# Tuning a minibinder against a phage WhiB-like protein

The target was a WhiB-like iron-sulfur binding domain containing protein from an uncultured Caudovirales phage, or possibly one domain of it: MTLRQIERKYIELQEAIRNNDGVQCAELPSVFFPNDEPDPESRQVMVDVAKQICNDCPVKLRCFDYALSAGMHGIWGGTTYEERQKLKASS

The starting design was an 89-residue minibinder: NSESFKELAKEFLEVYRAGGNPKEVLNKIEDEELRKILKKAYSKFEEYFKEGDYRAAQMVIIKALVKAGRKKDAVAIGAALMIIIAEVQ

Computed backbone of the complex, before any changes:
Amino acid sequence: MTLRQIERKYIELQEAIRNNDGVQCAELPSVFFPNDEPDPESRQVMVDVAKQICNDCPVKLRCFDYALSAGMHGIWGGTTYEERQKLKASS
Amino acid sequence: NSESFKELAKEFLEVYRAGGNPKEVLNKIEDEELRKILKKAYSKFEEYFKEGDYRAAQMVIIKALVKAGRKKDAVAIGAALMIIIAEVQ
């Protein structure tokens, strides 16, 4: 049931990316995966950089919605994995 | 400021694409301490950049600035480097 919903969200996200001529994060730079960095200060800078990029992204909300539903790790739609897990736990 | 770093990143990319020496773009940074930090880190950044390891190249700069207590600059410059990385990938 939820797999078909997730797949539809992925297709809609890809269509939105195409309609906006791509996105800046296309190669998934290291800052989108802050949990790979052991230093807490560097990790927070990585998060802050990635959120700044996502804040200007035209598909930010669709990106967030997909990642929330699909359980993606890393930063999606300006949110961390931990933030999305908290949202799921409170709903 | 973050807008000036975005302009420096665009200039870096222009010089790089023209076959010039993009390290020279750092000379436009007015903050002497920041300029020295970035110049010191540049050779390791360039090593990763030429290998196509843009993630490691960006992290060299972020970590150098964090180590120097320049966290706000690390965020602004880290974000500005995304302009370069998005265009070379």

The site was mostly helical, with hydrophobic target residues (L28, V31, V45, M46, V49, I53) alongside acidic ones (E27, E37, E41, D48). The binder faced it with helix 4, including R55, M59, I62, K63 and V66, and helix 5, including A74, V75 and M82.

Nobody measured binding here; all structures and outcomes are computed predictions. Every swap was made in the binder, on the best design so far.

## K63->F

K63, on binder helix 4, formed a salt bridge with target E37. When it came to K63->F, predicted binding got much worse. The mutant could not be placed reliably on the target. Phenylalanine cannot pair with a carboxylate, so losing the bridge was the likely cause.

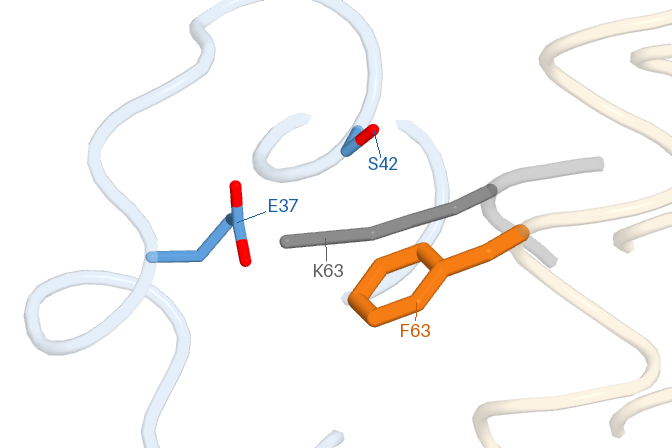
K63->F near target E37 and S42, with the old side chain gray, the new one orange and target residues blue. Dashes in these pictures mark polar contacts in a single prediction; the description keeps to bonds found in a majority of the models.

## I62->Y, G78->E and Q89->R

Binder I62 (helix 4) rested on target V45, G78 (helix 5) grazed target V49, and Q89 (a loop) lay against target E27. Together, these swaps greatly weakened modelled binding, and no dependable pose emerged. Crowding at 62 or 78 was plausible, but no swap was isolated.

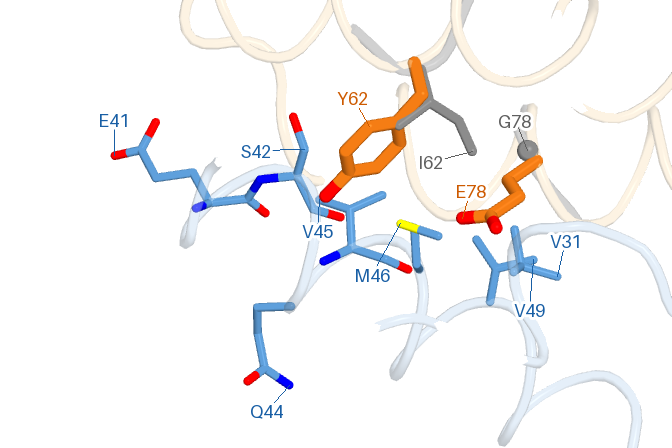
I62->Y and G78->E laid onto the earlier pose, near target V31, V45, M46 and V49.

## Q58->K, K63->E and V66->A

On binder helix 4, Q58 brushed target P29, V31 and V49, K63 paired with target E37, and V66 touched target E41 and V45. Should these swaps be adopted, the prediction said, the target would be held far more weakly. The pose was uncertain. Placing a negative charge by target E37 was one suspect, though the other swaps may have contributed.

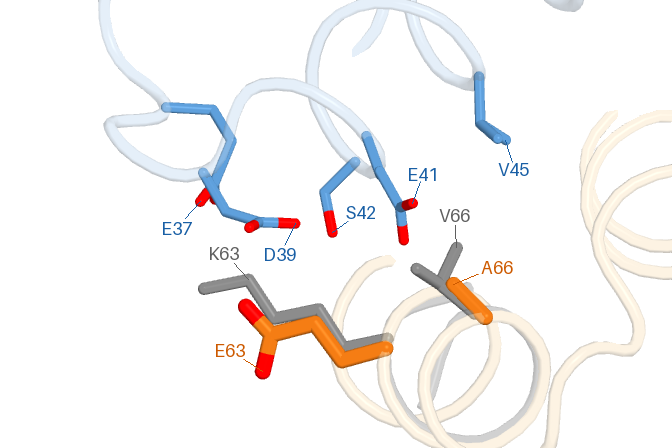
V66->A and K63->E laid onto the earlier pose, near target E37, E41 and V45.

## V66->F, K71->A and A79->I

Binder V66 sat against target E41 and V45. On helix 5, K71 skimmed that same pair, and A79 skimmed target V49 and Q52. Computationally, this mutant bound comparably to the starting design, which was retained.

The pose changed: F66 met target D48 and V49, A71 met target Q52, and I79 met target Q24, E27 and L28. Apparently one arrangement was traded for another of similar merit.

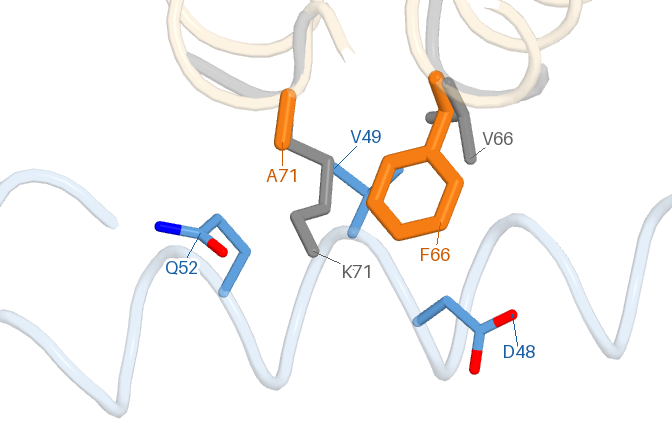
V66->F and K71->A near target D48, V49 and Q52, with the old binder laid onto the new pose.

## Q58->F

Binder Q58 made only glancing contact with target P29, V31 and V49. With Q58->F, predicted binding got much better, and this mutant became the best design so far.

F58 nestled against target L28, V31 and V49, where a large nonpolar ring probably suited the hydrophobic surface better than a polar amide. Elsewhere, binder K6 gained a salt bridge to target D56, R55 a hydrogen bond to target S30, and M59 contact with target E37, while V66 left target V45.

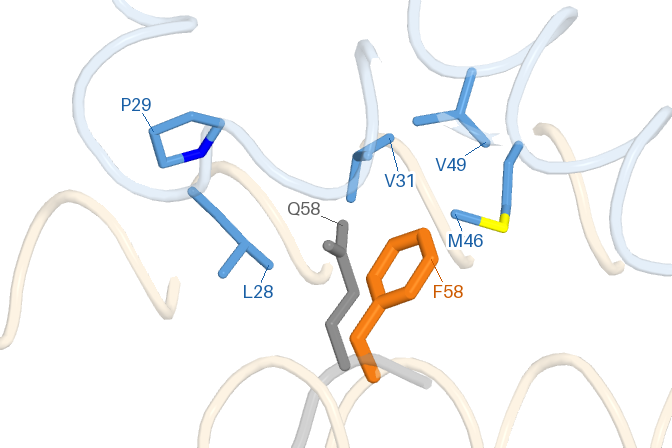
Q58->F among target L28, P29, V31, M46 and V49.

## Y54->P, V66->H and I83->Q

Binder Y54 (helix 4) grazed target L28, V66 rested on target E41, and I83 (helix 5) brushed target Q24. These swaps sharply weakened predicted binding relative to the F58 design.

P54 touched target L28, Q83 skimmed target E27, and H66 met target V45 and hydrogen-bonded to target D48. Binder R55 left target S30 for E37. Helix 4 seemed to have shifted, and proline may also have strained it.

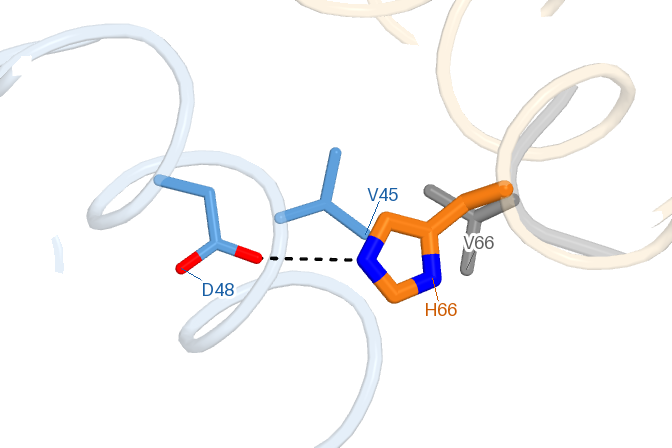
V66->H near target V45 and D48, with the old binder laid onto the new pose.

## Y54->I, V66->A and G78->Y

Binder Y54 and G78 only just reached target L28 and V49, respectively, while V66 contacted target E41. Were these swaps adopted, the expected hold on the target would be far weaker. No trustworthy pose was found. As with G78->E, there may have been no room for a large side chain, but neither glycine swap was tested alone.

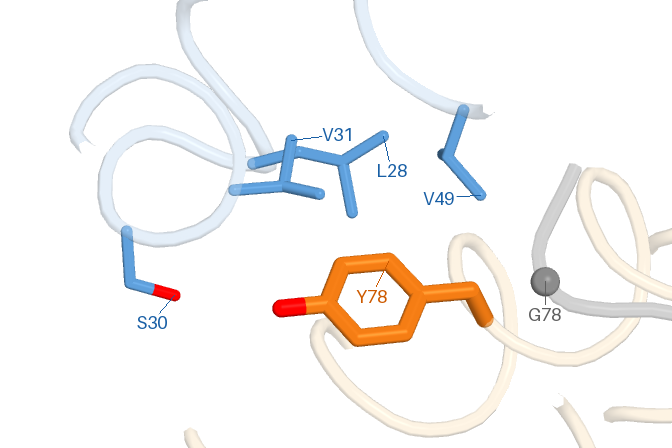
G78->Y near target L28, S30, V31 and V49.

## V75->K

V75, on binder helix 5, lay against target V45, D48 and V49. Computationally, the V75->K mutant bound very unfavorably compared with the best design so far.

K75 made a salt bridge with target D48 but lost both valines, and binder R55 lost its hydrogen bond to target S30. The new charge pair probably could not repay the lost hydrophobic packing.

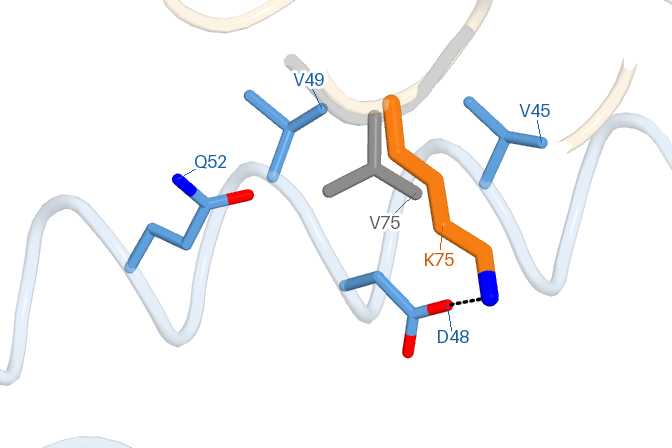
V75->K beside target V45, D48, V49 and Q52.

## V88->A

V88, on binder helix 5, had no consistent contact with the target. For V88->A, predicted binding stayed about where it was, and the swap was not kept. Alanine made no lasting contact either, suggesting that this position lay outside the interface.

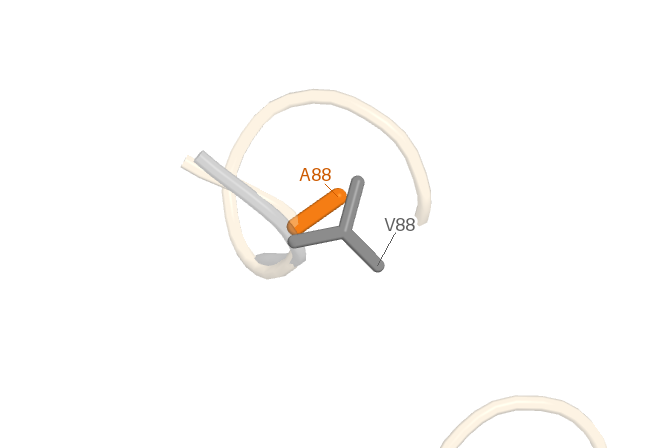
V88->A, with no target residue close enough to draw.

## F58->H, I62->T and A79->G

Binder F58 covered target L28, V31 and V49, I62 touched target V45, and A79 grazed target V49 and Q52. The combined swaps weakened modelled binding.

H58 merely brushed target V31, T62 touched target S42 and V45, and G79 skimmed target V49, which binder V75 no longer packed against. Thinner hydrophobic coverage was the likely cost, though the blame could not be divided.

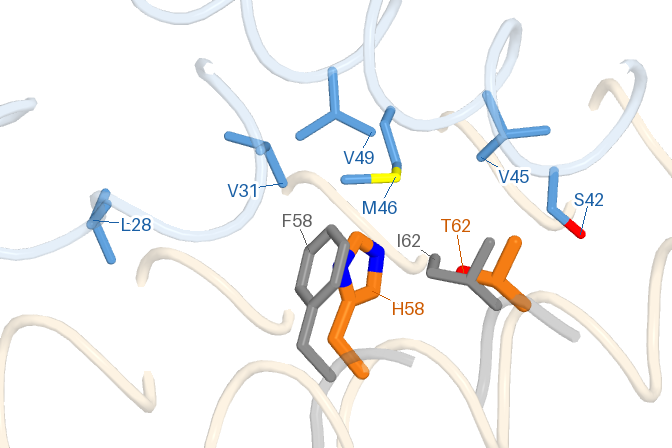
F58->H and I62->T near target L28, V31, S42, V45 and V49.

## F58->L

This swap replaced only the binder ring lying on target L28, V31 and V49. Should F58->L be adopted, the target would be held more weakly, according to the prediction.

L58 scarcely reached target V31, and binder K6 lost its bridge to target D56. Hydrophobicity alone seemed insufficient: the shorter, branched leucine probably lacked the reach.

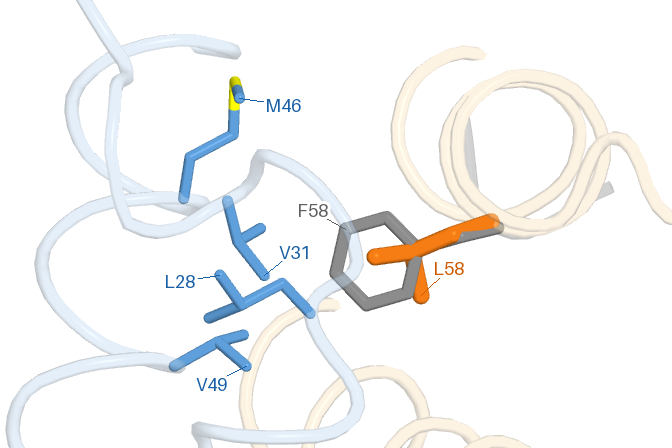
F58->L among target L28, V31, M46 and V49.

## V66->H

Binder V66 rested on target E41. In the computation, the binder carrying V66->H alone bound much less favorably than the best design so far.

H66 lay against target V45 and D48. Binder K63 traded its salt bridge with target E37 for a hydrogen bond to target S42, while binder R55 took over the bridge. Histidine apparently pushed helix 4 into a poorer position, which could also account for the earlier triple mutant containing it.

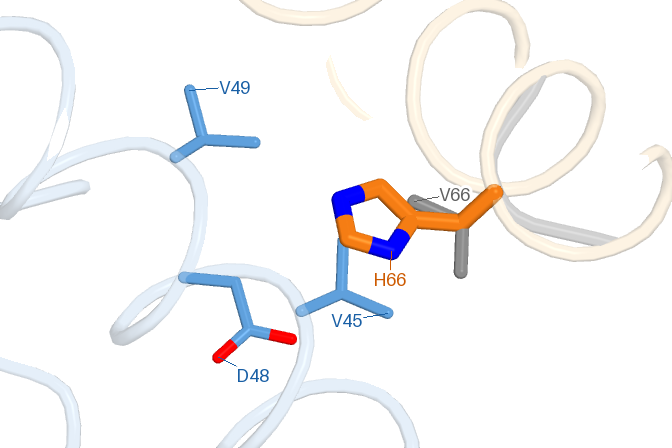
V66->H near target V45, D48 and V49, with the old binder laid onto the new pose.

## K63->R, V75->A and A86->R

Binder K63 paired with target E37, V75 touched target V45, D48 and V49, and A86 (helix 5) touched target E27. With these swaps, predicted binding got much worse.

R63 preserved the salt bridge, and R86 lay against target Q24 and E27. A75 made a backbone hydrogen bond to target Q52 but lost valine's packing. That loss echoed V75->K and may have mattered, although bulk at 86 was another candidate.

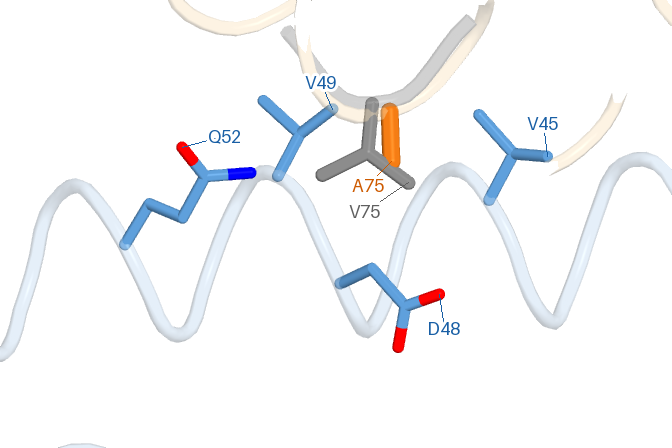
V75->A beside target V45, D48, V49 and Q52.

## F58->M, I83->L and V88->A

Binder F58 spanned target L28, V31 and V49, I83 grazed target Q24, and V88 had no regular partner. These swaps left modelled binding roughly as it was and were not carried forward.

M58 packed against target V31, while L83 and A88 behaved like their predecessors. Binder Y54 settled onto target L28, and binder S2 hydrogen-bonded to target Q52. Those gains, with methionine's flexible reach, may have offset the missing ring.

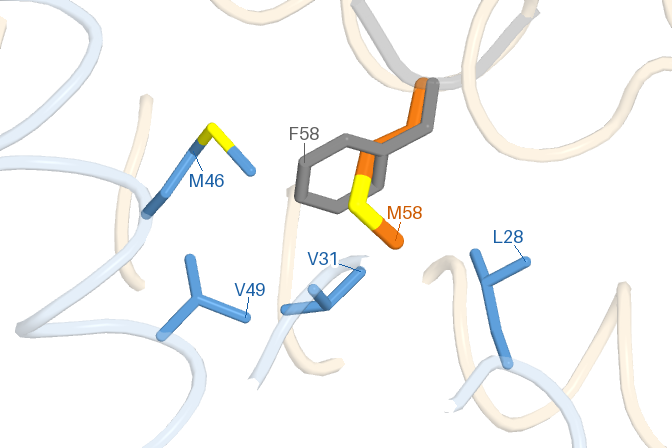
F58->M among target L28, V31, M46 and V49.

## Q89->S

The binder's C-terminal Q89 hydrogen-bonded to the backbone of target E27. Were Q89->S adopted, the target would be expected to be held more weakly. S89 still hydrogen-bonded to target E27, and binder S2 gained a bond to target Q52, so the contacts did not explain the decline.

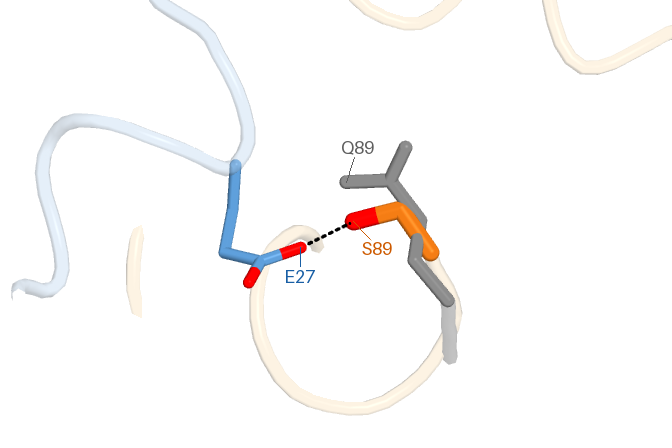
Q89->S beside target E27.

## Y54->A, R55->Y and I83->N

Binder Y54 skimmed target L28, R55 touched and hydrogen-bonded to target S30, and I83 brushed target Q24. Computationally, this mutant bound favorably compared with the F58 design and replaced it as the best design so far.

Y55 spread across target L28, S30, V31 and M46, N83 hydrogen-bonded to target Q24, and A54 still skimmed target L28. Binder K6 lost its bridge to target D56, and Q89 its bond to target E27. Broader aromatic packing and the new hydrogen bond probably outweighed those losses, but no single swap could be credited.

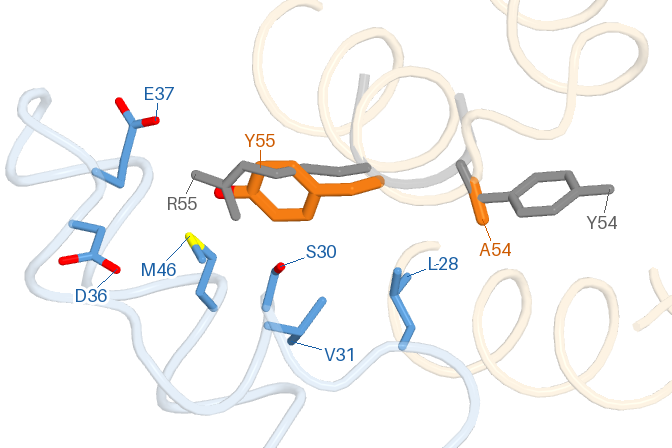
R55->Y and Y54->A near target L28, S30, V31 and M46.

## K63->E, V75->I and N83->R

In the updated binder, K63 paired with target E37, V75 touched target V45 and D48, and N83 bonded to target Q24. When it came to these swaps, predicted binding got worse.

I75 kept valine's contacts, and R83 exchanged target Q24 for a salt bridge with target D56. E63 sat near the like-charged target E37, and binder K71 lost a salt bridge with target E41. Poorer charge matching was the likeliest explanation.

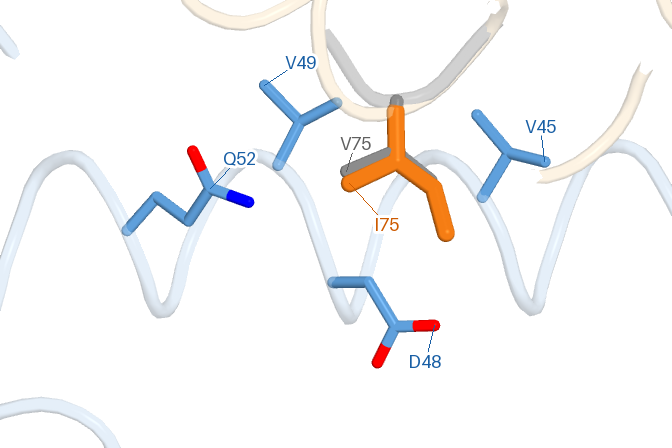
V75->I beside target V45, D48, V49 and Q52.

## F58->Y, N83->S and A86->L

Binder F58 lay on target L28, V31 and V49, N83 bonded to target Q24, and A86 touched target E27. This combination greatly weakened predicted binding.

Y58 kept target V31 and V49 but lost L28, S83 only grazed target Q24, and L86 contacted target Q24 and E27. A hydroxyl in a hydrophobic patch and a missing hydrogen bond could each have been costly.

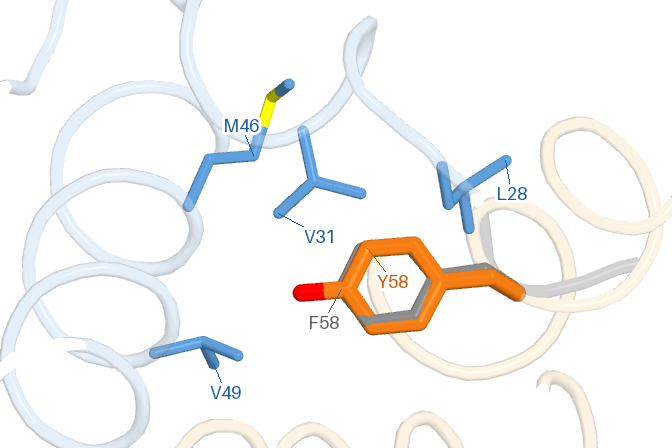
F58->Y among target L28, V31, M46 and V49.

## A86->L

Binder A86 rested its methyl group on target E27. Should A86->L be adopted alone, the modelled hold on the target would be weaker.

L86 touched target Q24 as well as E27, so the contacts offered no clear reason. The drop was smaller than for the preceding mutant, suggesting that F58->Y, N83->S or both had added to the damage there.

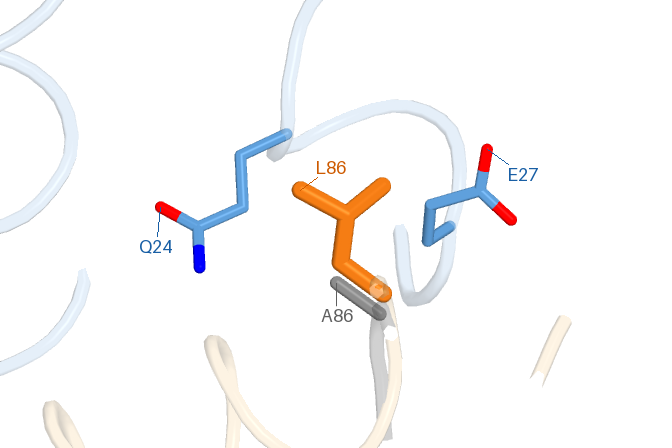
A86->L beside target Q24 and E27.

## The resulting design

The best design overall carried Y54->A, R55->Y, Q58->F and I83->N: NSESFKELAKEFLEVYRAGGNPKEVLNKIEDEELRKILKKAYSKFEEYFKEGDAYAAFMVIIKALVKAGRKKDAVAIGAALMNIIAEVQ

Its predicted binding was far better than the starting design's, and its interface was modelled with confidence.

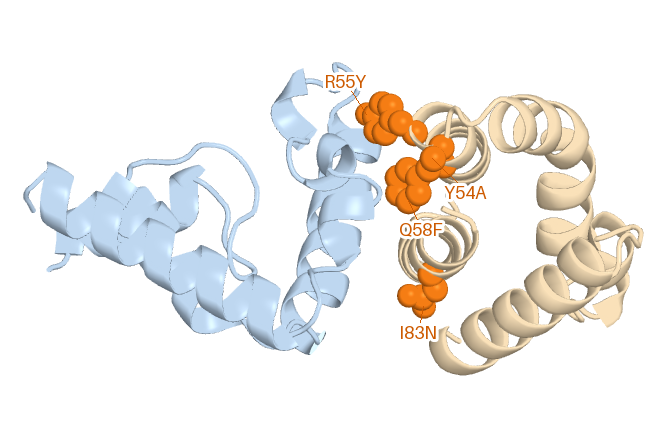
The whole final complex, with the target pale blue, the binder pale orange and side chains that differ from the start as orange spheres.

## What this target wants from a binder

The predictions favored broad coverage of the hydrophobic patch around target L28, V31 and V49. Phenylalanine at binder position 58 was the clearest gain. Leucine fell short, and methionine kept pace in a mutant with other swaps. Tyrosine at 55 extended the coverage to target M46 and was favored as a package with alanine at 54 and a hydrogen-bonding asparagine at 83. Binder M59, I62, A74, V75 and M82 completed the nonpolar face, although 59, 74 and 82 were never varied.

Beside that patch, the favored design met acid with base: binder K63 paired with target E37, and binder K71 with target E41. The evidence was stronger at 63, where every mutant lacking a positive charge had poorer predicted binding.

In the binder, the predictions argued against histidine at 66, lysine at 75, leucine at 86 and serine at 89, and less directly against shrinking V75 or enlarging G78. They favored keeping compact side chains at 66, 75, 78 and 86, and a new salt bridge was no guarantee of improvement when it came at the expense of existing packing.